User: The target is the 1,3-beta-glucan synthase regulator from Eubacteriales.

Target sequence: MSIIGEFNKEFRIDVSCDASDEKEINTLINFASIKIPAEYLELIREKTELEISIQNKKYIRIWGASGCIEMNDAYYIQKYIPSSLAIGDDEDGNAIVYADGKNGFGVYVVAFNDIDADEMKFIARSLREIFILGIGIEKLLAL

Starting minibinder: NRFKKALLYQAKLQILRLQHRYGLTEEETEELEEFAEKIIEENIDEVETFKDMEKFSDEIKEELEELAEYYKNAR

Co-folded model of the target and the binder:
Amino acid sequence: MSIIGEFNKEFRIDVSCDASDEKEINTLINFASIKIPAEYLELIREKTELEISIQNKKYIRIWGASGCIEMNDAYYIQKYIPSSLAIGDDEDGNAIVYADGKNGFGVYVVAFNDIDADEMKFIARSLREIFILGIGIEKLLAL
Amino acid sequence: NRFKKALLYQAKLQILRLQHRYGLTEEETEELEEFAEKIIEENIDEVETFKDMEKFSDEIKEELEELAEYYKNAR
Repeated sequence: MSIIGEFNKEFRIDVSCDASDEKEINTLINFASIKIPAEYLELIREKTELEISIQNKKYIRIWGASGCIEMNDAYYIQKYIPSSLAIGDDEDGNAIVYADGKNGFGVYVVAFNDIDADEMKFIARSLREIFILGIGIEKLLAL
Repeated sequence: NRFKKALLYQAKLQILRLQHRYGLTEEETEELEEFAEKIIEENIDEVETFKDMEKFSDEIKEELEELAEYYKNAR
């Protein structure tokens, strides 16, 4: 089932690249310290390097498999937040991460220059809540 | 090094946005990627890098100046 086809009208994909291939996906799964939510894998099997407009006011990006590995490794995301996986950013110095935080497992935001479990801000329980139901839009726009 | 590889990936994403927004050719996009590589990997941040980009519109050059400043400080 295509999550992109169900995007809330508040979101528009302006830029994308081709899908991650299965070799890239398997490498990402072996890299991750969490069980990667199926919604993210399904998304990047369709399109990658997504630049997504939120109400024509702000952009967020969702990385493909190889970019995800590179960014998590480079910023030591798992060292500072062990049960996490960064999957995108807001083009303004904030990482979008899956993490097990104060609100349970979900989607959080944390600054690249202050990667700290106590500094994470909860957005929603899943990408589906964000992109389909529109949950967390106000928080993303406030960054 | 791994940090510079991540910076190059971020720059590629910004350049993909420029490509779509301004309708850049593949050749122009590759030139912008080389521009970013010079700043990030070769520590080149001089005016001569911008001279290579003089063929682009003022709007694109402004975006390139912002990109250069960001990556010069981040690298």

All structures and binding outcomes here are computed, with no experiment behind them.

Binder Y9 hydrogen-bonds to target E49 and touches W63, G67 and M71, while binder L13 meets target E49 and R61. Would Y9I/L13W be a gain or a loss?

Advisor: A predicted loss, so the starting design remains the current lead. The candidate cannot be placed reliably, and neither substitution can be blamed alone.

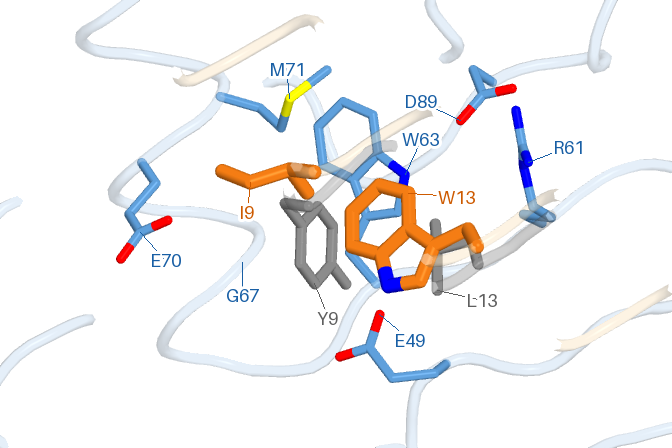
Y9I/L13W near target E49, R61 and W63, with old side chains gray, new ones orange and target residues blue. Each close-up shows one of several predicted models, with close polar atoms joined by dashes; the text follows the consensus of the predictions, so the two can differ.

User: Does Y9R, replacing that same tyrosine, compromise binding?

Advisor: No, it is predicted to match the current lead, which stays. Its pose is uncertain, so no contacts explain the tie.

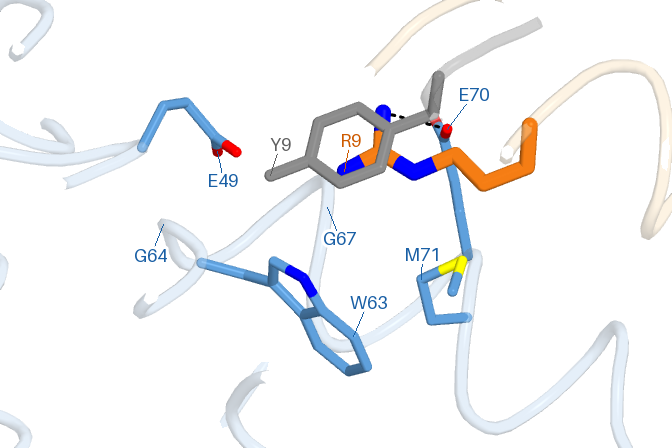
Y9R near target E49, W63 and M71.

User: Binder F50, in helix 3, has no steady target contact. How does F50N compare?

Advisor: It is predicted to bind far better and becomes the current lead. N50 rests against target Y75 and hydrogen-bonds to its backbone, plausibly anchoring helix 3.

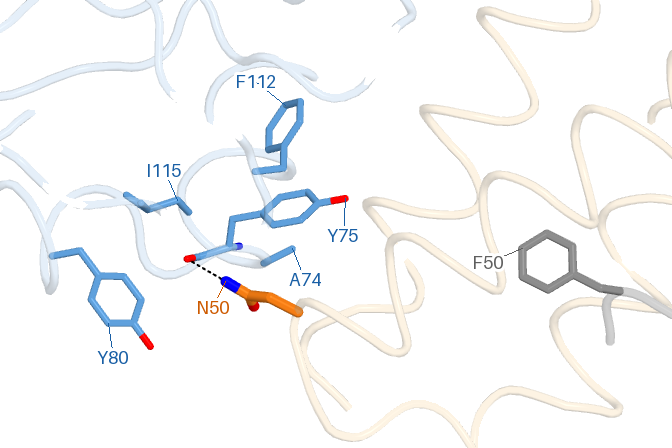
F50N near target Y75 and F112, with the old binder laid onto the new pose.

User: Binder E37, in helix 2, also lacks steady contact. If the current lead acquires E37K, which way would binding move?

Advisor: Probably nowhere, and E37 stays. Lysine finds no target partner either, which may explain why the charge reversal is tolerated.

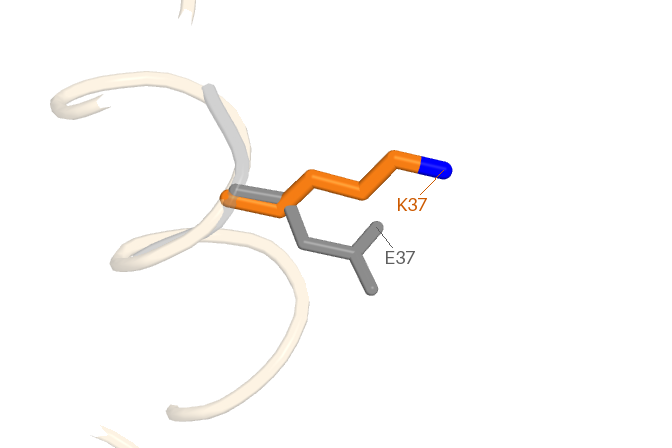
E37K, with no target residue close enough to draw.

User: Binder Y9 retains its contacts, and E54 in helix 3 hydrogen-bonds to target Y75 and touches F112. Is Y9M/E54R a gain or a loss?

Advisor: A large predicted loss. M9 still meets target W63, G67 and M71 but loses E49, while R54 touches only target G93. Both hydrogen bonds disappear, and either could matter.

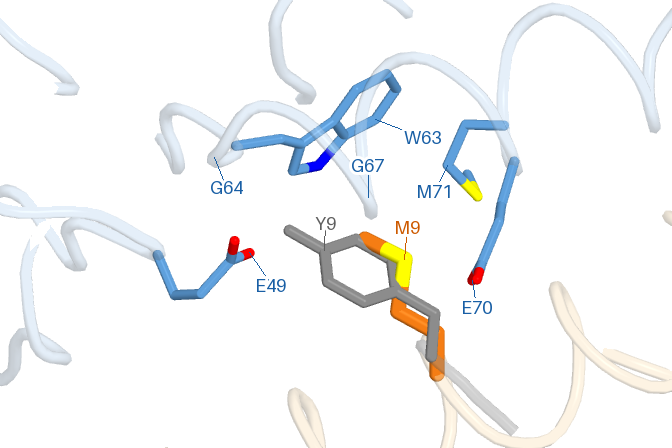
Y9M near target E49, W63 and M71.

User: Binder L16, in helix 1, lies against target C17 and E49. Does L16E compromise binding?

Advisor: Yes, severely, in the prediction. E16 holds no steady contact, and binder R21 loses its salt bridge to target E51. A carboxylate probably suits this spot poorly beside acidic E49.

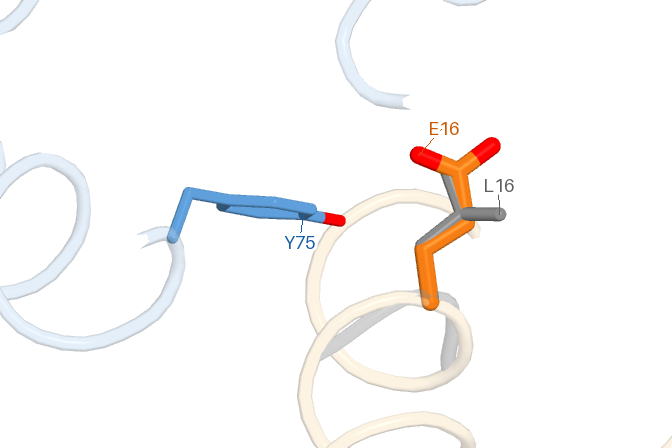
L16E with target Y75, the old binder laid onto the new pose.

User: Binder L13 sits against target E49 and R61. How does L13F compare?

Advisor: It is predicted to bind far worse. F13 keeps both partners and adds target W63, but binder R2, H20 and R21 each lose an interaction. The larger ring may disturb how helix 1 sits.

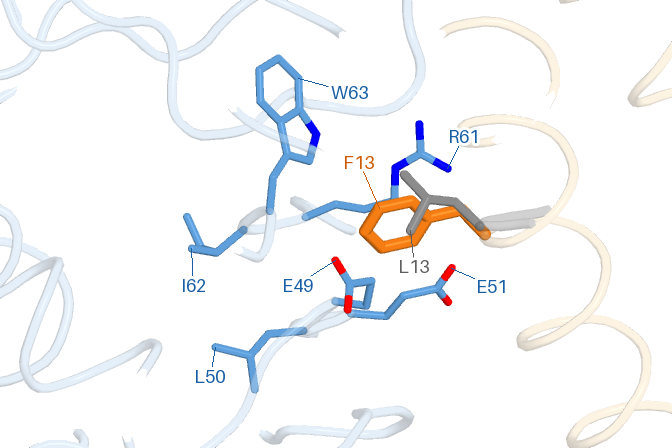
L13F near target E49, R61 and W63.

User: Binder R2, in a loop, hydrogen-bonds to target Y76 and the A74 backbone. Where would R2W move binding?

Advisor: It is expected to stay flat, so R2 remains. W2 lies against target I69, E70, D73 and A74, and this packing, with new contacts elsewhere, may offset the lost bonds.

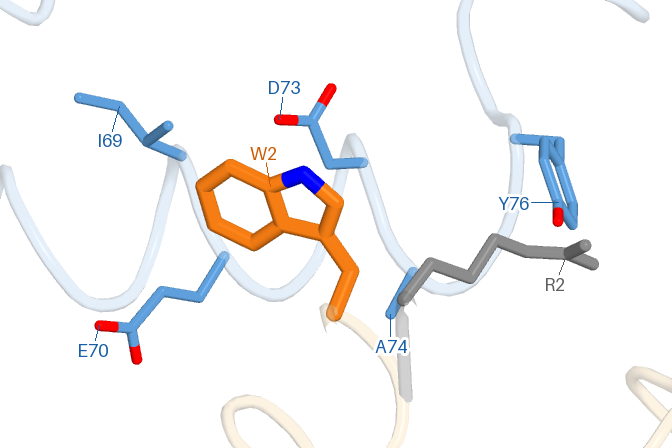
R2W near target I69, E70, D73 and A74.

User: Binder K5 touches target E70, while binder R21 forms a salt bridge with target E51 and touches Y59. Would K5G/R21K be a gain or a loss?

Advisor: A large computed loss. The binder adopts a different pose, with the G5 backbone hydrogen-bonded to target R61 and K21 disengaged. The two effects cannot be separated here.

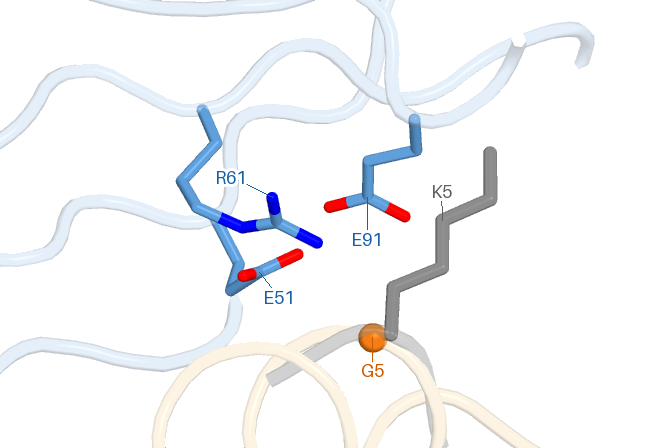
K5G near target E51, R61 and E91, with the old binder laid onto the new pose.

User: Does Y9E, removing the binder's ring from target E49, W63, G67 and M71, compromise binding?

Advisor: Yes, predicted binding falls sharply, and no reliable pose emerges. Since arginine is tolerated here, repulsion from target E49 is a likelier cause than loss of the ring alone.

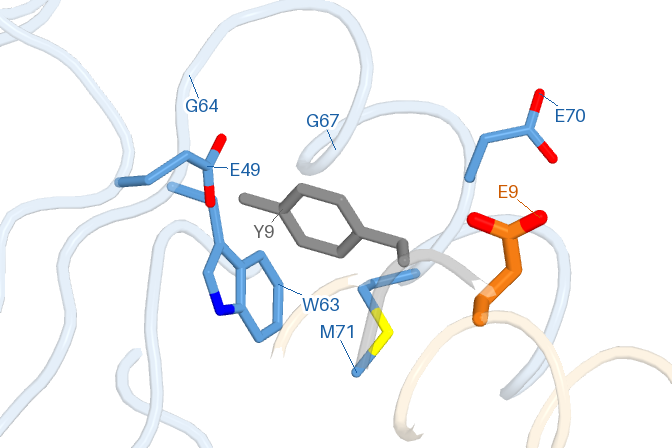
Y9E near target E49, W63 and E70.

User: Binder R17 touches target E51, and binder N50 bonds to the target's Y75 backbone. How does R17H/N50W compare?

Advisor: It is predicted to bind better and becomes the current lead. H17 hydrogen-bonds to target E51 and touches Y59, while W50 spreads across target Y75, Y76, F112 and N113. The new bond, the aromatic packing or both could be responsible.

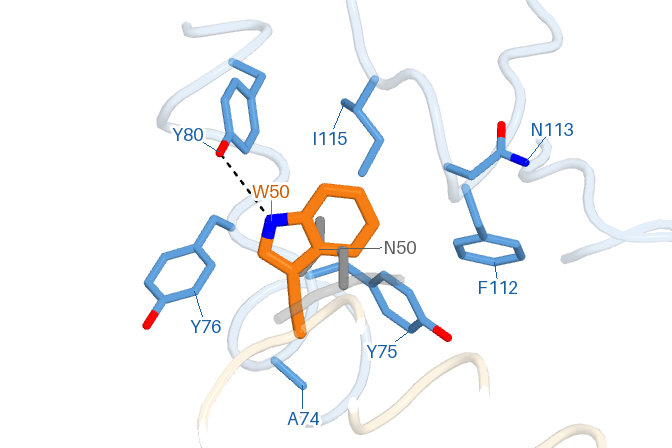
N50W near target Y75, Y76, F112 and N113.

User: Binder W50 covers that patch, and E54 also touches target Y75 and F112. Which way would W50N/E54V move binding?

Advisor: Probably nowhere, so the current lead stays. N50 regains its bond to the target's Y75 backbone, and V54 meets target F112 and N113, perhaps replacing some of tryptophan's packing.

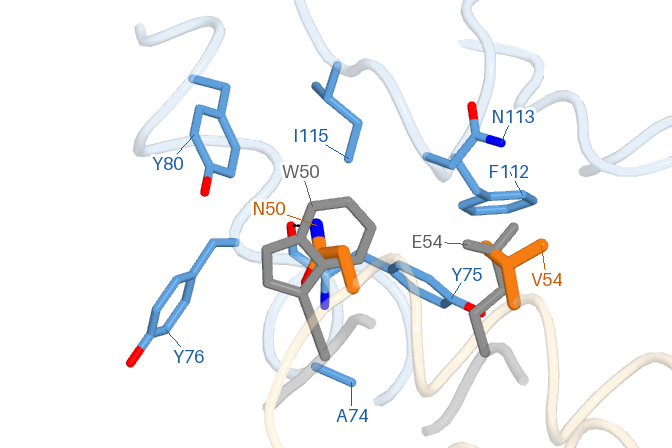
W50N/E54V near target Y75, F112 and N113.

User: Binder K12, in helix 1, only grazes target E49. Is K12E a gain or a loss?

Advisor: A large predicted loss, with no dependable pose. Glutamate probably repels target E49, suggesting that charge can matter even where contact is light.

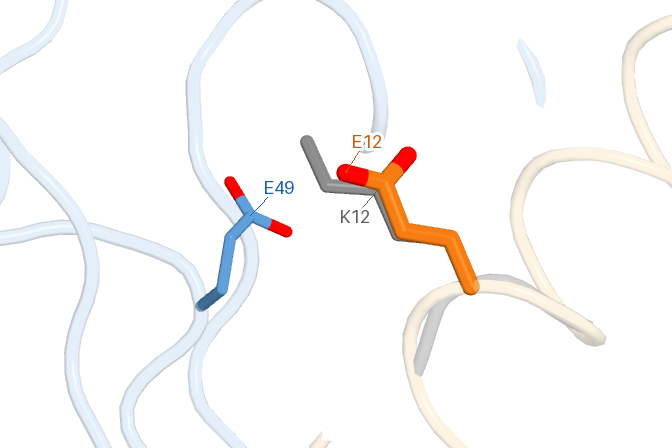
K12E near target E49, with the variant laid onto the earlier pose.

User: Binder Q10 touches target M71 and hydrogen-bonds to Y75. Does Q10M compromise binding?

Advisor: No, the prediction matches the current lead, and Q10 stays. M10 touches both target residues, so nonpolar packing may substitute for the hydrogen bond.

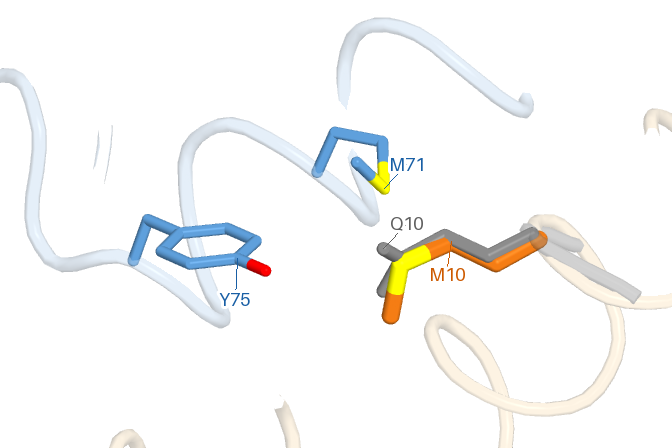
Q10M near target M71 and Y75.

User: Binder Q14 has no steady contact, while W50 covers the target's aromatic patch. How does Q14D/W50N compare?

Advisor: It is predicted to bind comparably and is not carried forward. D14 forms a salt bridge with target R61, and N50 again bonds to the target's Y75 backbone. These may compensate for tryptophan, or tryptophan may add little over asparagine.

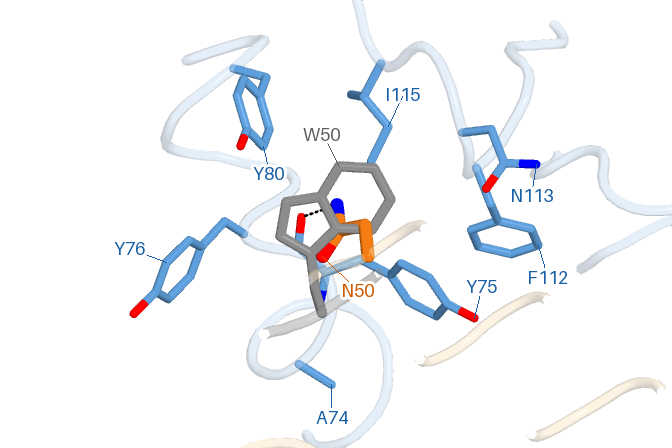
W50N near target Y75, Y76 and F112.

User: Binder K5 touches target E70, and binder D58 has no steady partner. Where would K5G/D58K move binding?

Advisor: Most likely nowhere, leaving the current lead in place. G5 just brushes target E70 and K58 finds no partner, while binder Y9 and E54 gain hydrogen bonds. Glycine's tolerance here hints that R21K drives the earlier predicted loss, though the backgrounds differ.

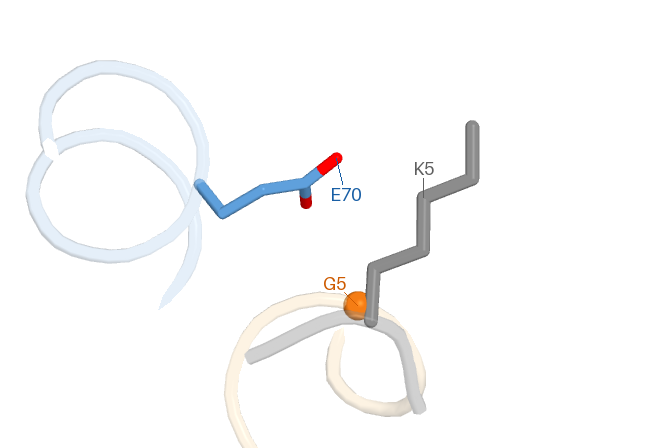
K5G near target E70.

User: Which design comes out best, and what does this target want?

Advisor: The best carries R17H/F50W relative to the starting design and is predicted to bind far better than it, with a confidently modelled interface.

Final sequence: NRFKKALLYQAKLQILHLQHRYGLTEEETEELEEFAEKIIEENIDEVETWKDMEKFSDEIKEELEELAEYYKNAR

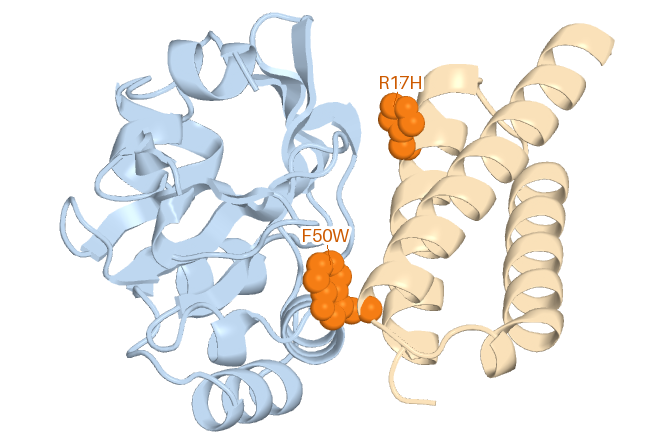
The final complex, with the target pale blue, the binder pale orange and side chains differing from the start as orange spheres.

The predictions favor a binder that lays helix 1 across target E49, W63 and M71 and anchors helix 3 at target Y75. The clearest gain comes at binder position 50, where asparagine, bonding to the target backbone, far outperforms phenylalanine. Tryptophan also serves there, covering the aromatic patch.

Along binder helix 1, they favor tyrosine at 9, although arginine ties without a reliable pose, and leucines at 13 and 16. Histidine at 17 offers a hydrogen bond to target E51, but its benefit is never isolated. Binder position 10 accepts glutamine or methionine, and position 2 arginine or tryptophan.

They disfavor glutamate at binder positions 9, 12 and 16, all near target E49, and a bulky aromatic at 13. The pairs Y9M/E54R and K5G/R21K are also best avoided.